Side-chain choices in a minibinder for MraZ

The surface that this binder covers on the Bacteroidota transcriptional regulator MraZ spans helices, strands and loops, with aromatic side chains set among charged and polar ones. The 84-residue minibinder lays three helices across it. Nothing here comes from an experiment: all structures and effects on binding are computed.

Target sequence: MSHFLGEFDCKLDAKGRMMIPVGLKKQLPGAENEGLVINRGFEKHLVIYTRKEWDKIVDDLSKLNQYEKKTREFIRYFTRGASELTLDSAGRVLLPKALTEYAGIGSDVTLACQFNKIEVWATDAYEAQMDNEPENFANLAEEVMGGAGRRSDD

Starting binder sequence: HETREERFQKAQIAFQMRPAMESFRETFAQIRRELPGMSPEERAEIRRNLEAIAADALRVARKYGVAEAREHARRIVEFIEEIR

In silico complex, binder last:
Amino acid sequence: MSHFLGEFDCKLDAKGRMMIPVGLKKQLPGAENEGLVINRGFEKHLVIYTRKEWDKIVDDLSKLNQYEKKTREFIRYFTRGASELTLDSAGRVLLPKALTEYAGIGSDVTLACQFNKIEVWATDAYEAQMDNEPENFANLAEEVMGGAGRRSDD
Amino acid sequence: HETREERFQKAQIAFQMRPAMESFRETFAQIRRELPGMSPEERAEIRRNLEAIAADALRVARKYGVAEAREHARRIVEFIEEIR
């Protein structure tokens, strides 16, 4: 099973296409990008899933209590705008304009891999969010395990 | 003030984190099998990626108040500690 690893800087051309970096392309499922889906993220970014990962999400959505109106609204909200990605003969993918507008993407793109999915960010937006990260792993571990990193007696 | 979009955003985060945690369990098992054969640089790359994902999950948990994101971060940190 492949993991998506690393961060990659890419350029989006005027037509909304970007070259998939070689290091990432090696990690994709067989026949090019067959089975890739791109959708809106929960922030101003996009997410690329494998078809396998996307199908798991759709299956989980199908198990929600659809008698509730709020649940049906959530499903519609979550799935809107999802599109298949296909590599062209030059190894580029086309990002739909509605998605690049949602994410505020101009020309500079950062792909941030998260093992089972790839986040797609405008590079300046990606860098801006990094201001909120812990200073080092020890602080990360303390905050995650304790919920507060300011206890003086430990 | 919490808008309809903000409610759906929180629901989306929580909804995605459970299957992400399940997928990471499989990923952790695969990494455990591969570790003995990894070079020091490959191990460092894996650790950097895991740390980045945990930090991002914690950022999301703090920003949106979503317990599933904190749990995802916690499980990743535990795995990083296991493989140190």

Each design makes substitutions in the template, meaning the best binder so far.

What does I80V do in the third helix? It is predicted to be neutral, and the starting binder remains the template. Valine is one carbon smaller than isoleucine but still reaches the target's Phe137.

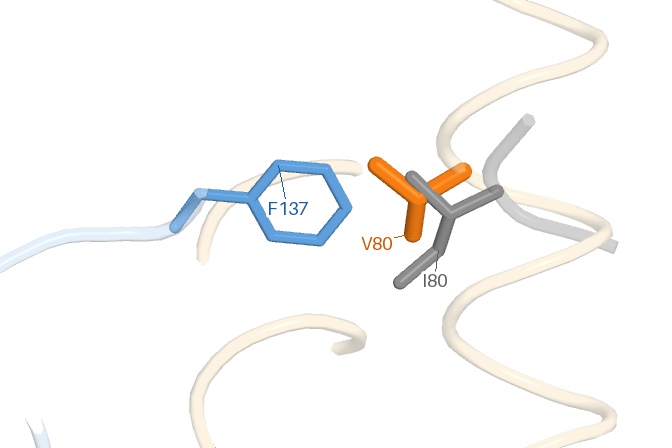
I80V beside target Phe137, with the old side chain in gray, the new one in orange and the target in blue. Each close-up shows one of several predicted models, with close polar atoms joined by dashes; only those that persist from model to model count as bonds in the text.

How does F8L fare in the first helix? Predicted affinity rises sharply, and this design becomes the template. Leucine lies against the same target residues as phenylalanine: Glu73, Phe74 and Tyr77. Nearby, the binder's Arg4 and Arg7 gain salt bridges to Glu73, although some contacts elsewhere disappear. The smaller side chain may let this end of the helix settle more favorably.

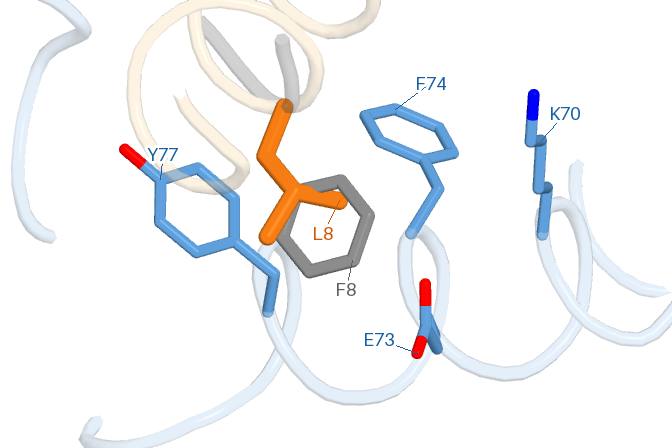
F8L with target Lys70, Glu73, Phe74 and Tyr77.

What happens with S23Y and L50Y together? The design ranks lower and is set aside. Binder Tyr23 keeps serine's contact with target Asn116 and adds Phe115, but Tyr50 gives up leucine's contact with Phe115 and only grazes His3. The binder's Ile53 and Asp56 also lose their hold on target Gln114, suggesting a disturbed second helix, though neither substitution is tested alone.

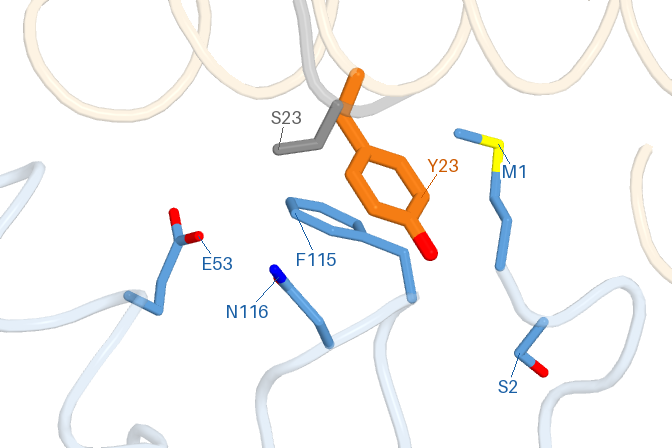
S23Y with target Glu53, Phe115 and Asn116.

Does E78T change the prediction? It is predicted to be deleterious, so the binder keeps Glu78. Both glutamate and threonine merely brush target Met145, and the contacts do not explain the result. Threonine's lower preference for helices is one possible cause.

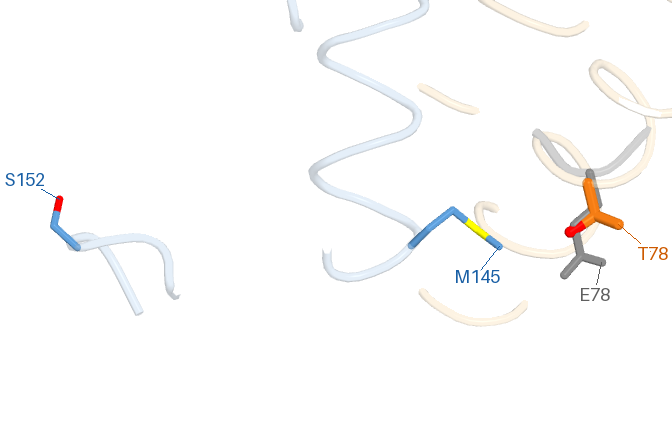
E78T with target Met145 and Ser152.

What follows from A54R and Y64K in the second helix? Predicted affinity falls steeply, and the template stands. Binder Tyr64 rests against target Glu43 and hydrogen-bonds to it, while Ala54 lightly touches target Leu140. Neither replacement finds a lasting partner. Losing the tyrosine's interactions or accommodating a long arginine could each contribute.

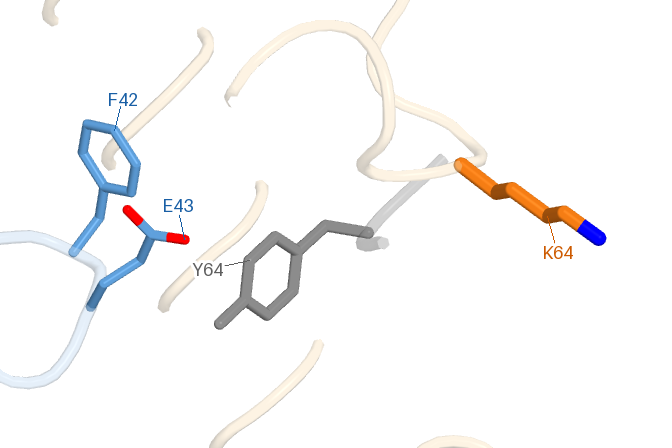
Y64K with target Phe42 and Glu43.

How do I53F and R62Y affect the complex? They are predicted to destabilize it and are not kept. Binder Phe53 retains isoleucine's contacts with target Gln114 and Phe115. Tyr62 replaces a salt bridge to target Glu143 with a hydrogen bond and loses arginine's bond to the Asn132 backbone. Binder Leu50 and Asp56 also lose contacts, so both altered packing and weaker charge pairing are plausible causes.

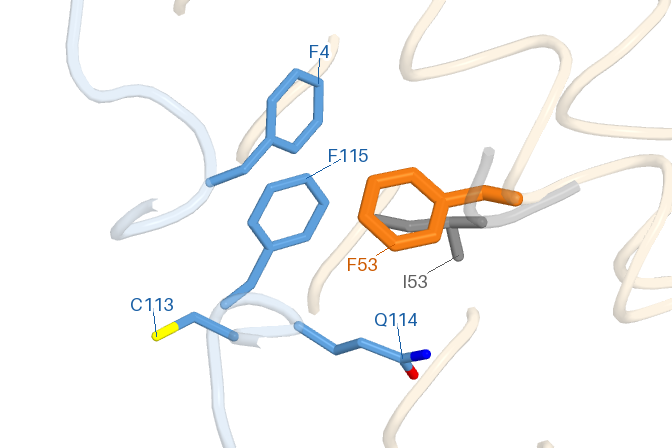
I53F with target Phe4, Cys113, Gln114 and Phe115.

What about Q16E with S23A? The pair is predicted to be beneficial, and both enter the template. Binder Glu16 stays against target Phe78 and exchanges glutamine's hydrogen bond to Tyr49 for a salt bridge to Lys117. Binder Ala23 keeps the contact with target Asn116, adds Phe115 and bonds through its backbone to His3. The charge pair, the helix-friendly alanine or both may be responsible.

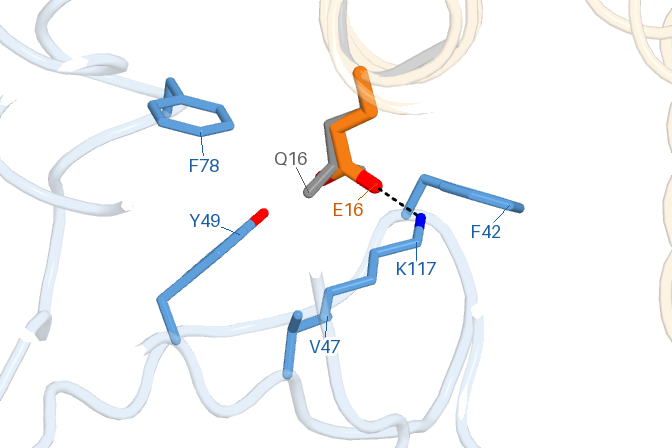
Q16E with target Tyr49, Phe78 and Lys117.

Where does a design with F24A and E81L rank? It ranks higher and becomes the template. Binder Ala24 still touches target Phe115, and the binder's Phe28 now reaches that ring too. Leu81 meets target Phe137 as glutamate did, but offers a nonpolar surface that should suit an aromatic neighbor better. The gain cannot be assigned to either substitution alone.

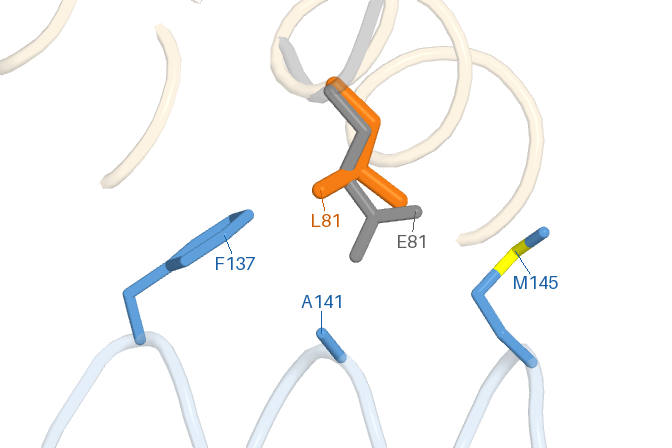
E81L with target Phe137, Ala141 and Met145.

What is the effect of E26N? Predicted affinity holds about level, and the template is unchanged. Binder Glu26 only skims target His3, and asparagine makes no persistent contact, so there appears to be little at stake here.

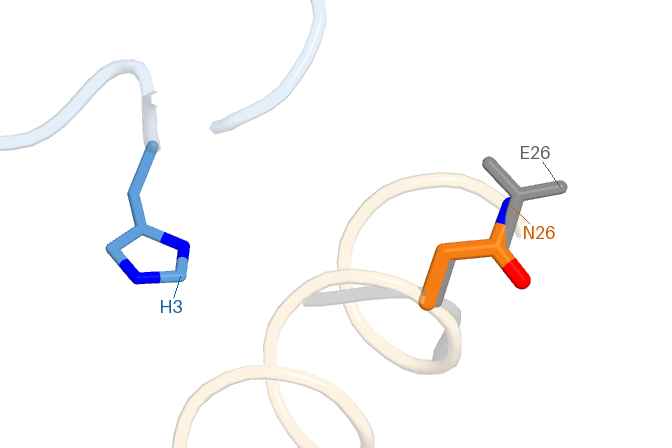
E26N with target His3.

How do A11S and Q30K compare with the template? They are predicted to be harmless, but are not carried forward. Binder Ser11 is small enough to sit against target Phe74 as alanine does. Lys30 loses only glutamine's faint contacts with target Met1 and Ser2.

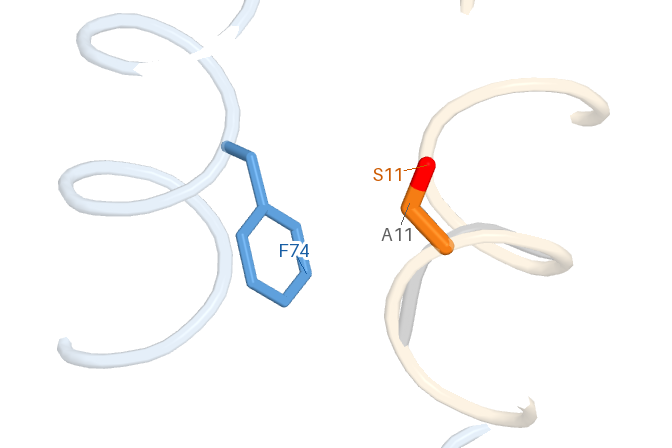
A11S with target Phe74.

What comes of combining Q12K and D56Y? The design ranks about the same, leaving the template in place. Binder Lys12 reproduces glutamine's hydrogen bond to the target's Arg40 backbone and its contacts with Phe42, Tyr77 and Phe78. Tyr56 removes a negative charge near target Glu119 and Glu133, hydrogen-bonds to Glu119 instead of Gln114, and reaches Trp121 and Gln129. The broader contact brings no clear predicted gain.

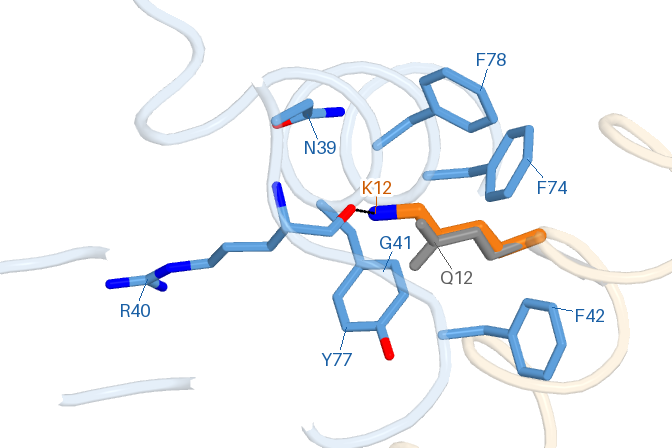
Q12K with target Arg40, Phe42, Tyr77 and Phe78.

What do the acidic substitutions R4E and N49D do? Together they are predicted to be neutral, and neither is adopted. Binder Glu4 puts a like charge beside target Glu73 where arginine made a salt bridge, while Asp49 meets target Leu5 more fully than asparagine did. The bridge may be dispensable, or its loss may be offset.

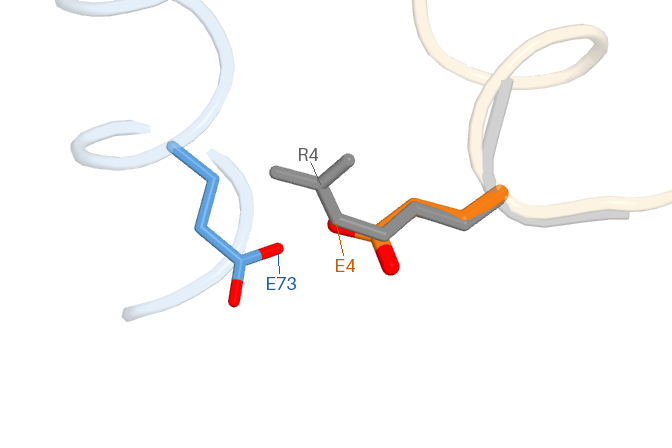
R4E with target Glu73.

How does the complex respond to A23Q and Q30F? Its predicted stability hardly moves, so the template stays. Binder Gln23 retains alanine's contacts, reaches target Met1 and hydrogen-bonds to His3 and the Ser2 backbone. Phe30 leans on target His3, where glutamine only grazed the chain's first residues. Chain ends are often mobile, which might limit the value of these contacts.

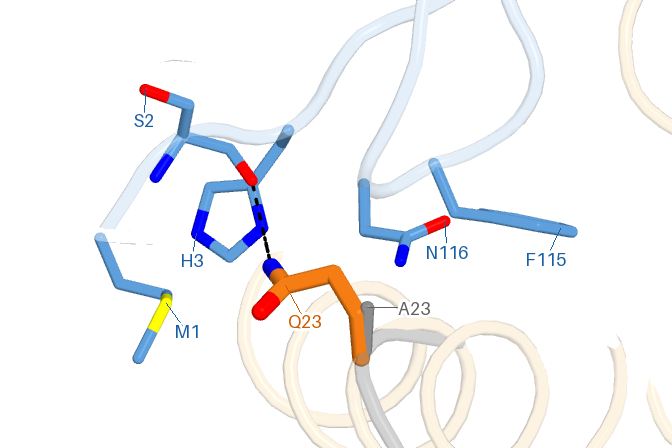
A23Q with target Met1, Ser2, His3, Phe115 and Asn116.

What is the outcome of R59V with Y64R? The pair is predicted to be harmful and is dropped. Binder Arg59 forms a salt bridge to target Glu43 and a hydrogen bond to Gln129, whereas valine keeps only a contact with Glu133. Arg64 supplies its own bridge to Glu43 in place of tyrosine's hydrogen bond and packing, but this apparently does not cover the combined losses.

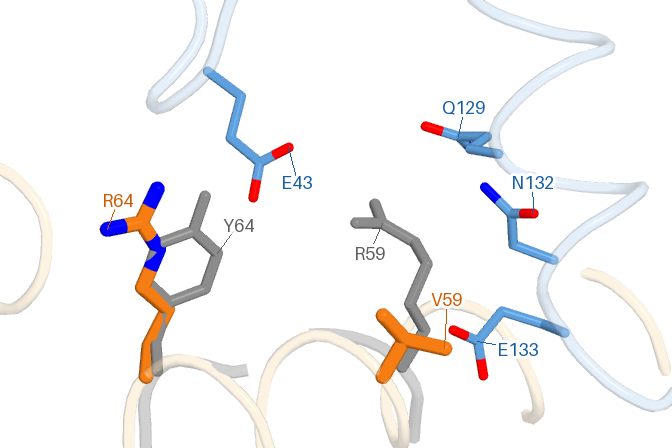
R59V and Y64R with target Glu43, Gln129, Asn132 and Glu133.

What does A23Y do on its own? It is predicted to be neutral, and alanine stays. Tyrosine keeps the contacts with target Phe115 and Asn116 and adds Phe4. This tolerance points to L50Y as the likelier problem in the earlier tyrosine pair, although the template has changed since then.

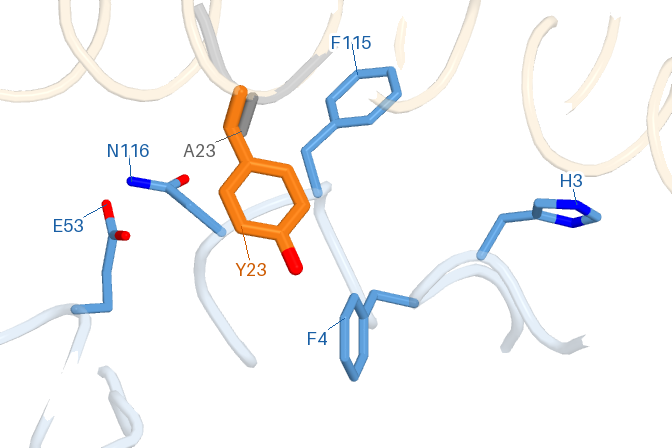
A23Y with target Phe4, Phe115 and Asn116.

Do R7G and D56E shift the ranking? The design ranks roughly level with the template, which is retained. Glycine removes binder Arg7's salt bridge to target Glu73, but also its possibly repulsive approach to Lys70. Binder Glu56 behaves like aspartate, bonding to target Gln114 while remaining near the acidic Glu119 and Glu133.

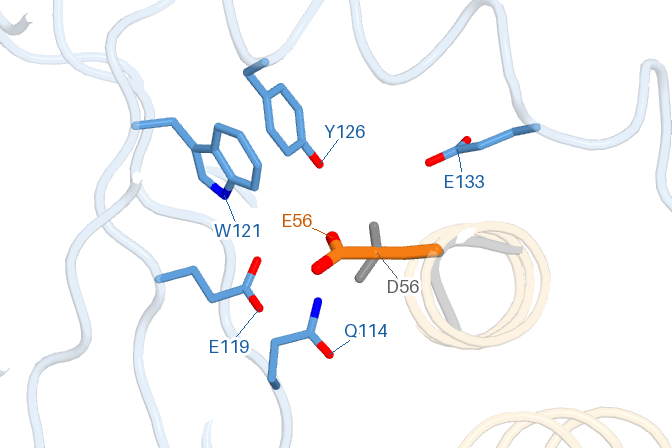
D56E with target Gln114, Glu119 and Glu133.

What happens when R4E is paired with I80L? Predicted affinity is essentially unchanged, and so is the template. Binder Glu4 again forfeits the salt bridge to target Glu73, while Leu80 preserves isoleucine's contact with Phe137. This strengthens the inference that the bridge from position 4 contributes little.

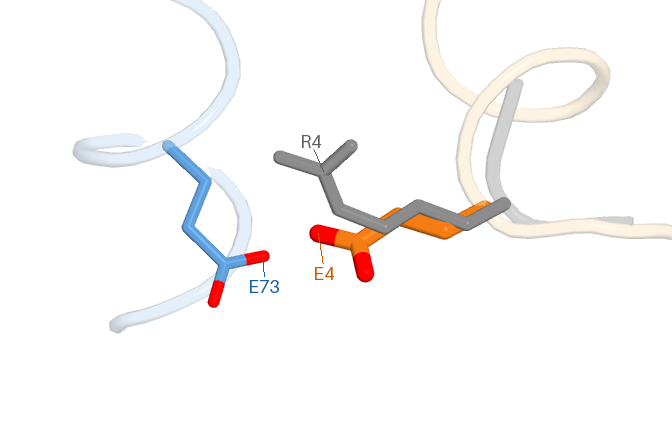
R4E beside target Glu73.

The best design overall carries F8L, Q16E, S23A, F24A and E81L. It ranks far higher than the starting binder, and its interface is predicted with confidence.

Final binder sequence: HETREERLQKAQIAFEMRPAMEAARETFAQIRRELPGMSPEERAEIRRNLEAIAADALRVARKYGVAEAREHARRIVEFILEIR

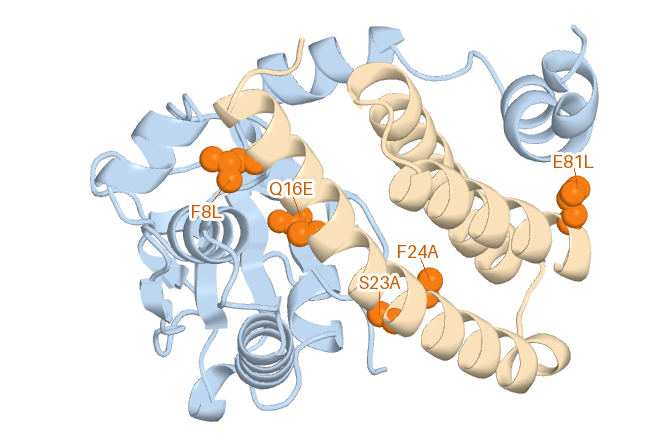
The final complex, with the target in pale blue, the binder in pale orange and side chains that differ from the start as orange spheres.

The predictions favor covering this target's aromatic residues with nonpolar side chains of fitting size. The clearest case is leucine rather than phenylalanine at binder position 8, against target Phe74 and Tyr77. Around target Phe115, the favored arrangement combines the binder's small Ala23 and Ala24 with Phe28, Leu50 and Ile53, though position 23 also accepts larger residues. Target Phe137 is served by aliphatic residues at binder positions 77, 80 and 81, with valine, leucine and isoleucine ranking alike at 80.

Among polar contacts, the predictions favor binder Glu16 facing target Lys117, binder Arg59 and Tyr64 facing target Glu43, and binder Arg62 facing target Glu143. They argue against threonine at 78 and, on evidence from paired substitutions only, against bulkier residues at 50, 53 and 54 or replacing Arg59, Arg62 and Tyr64. Binder positions 4, 7, 11, 12, 26, 30, 49 and 56 tolerate the substitutions tried, and extra contacts there do not by themselves raise predicted affinity.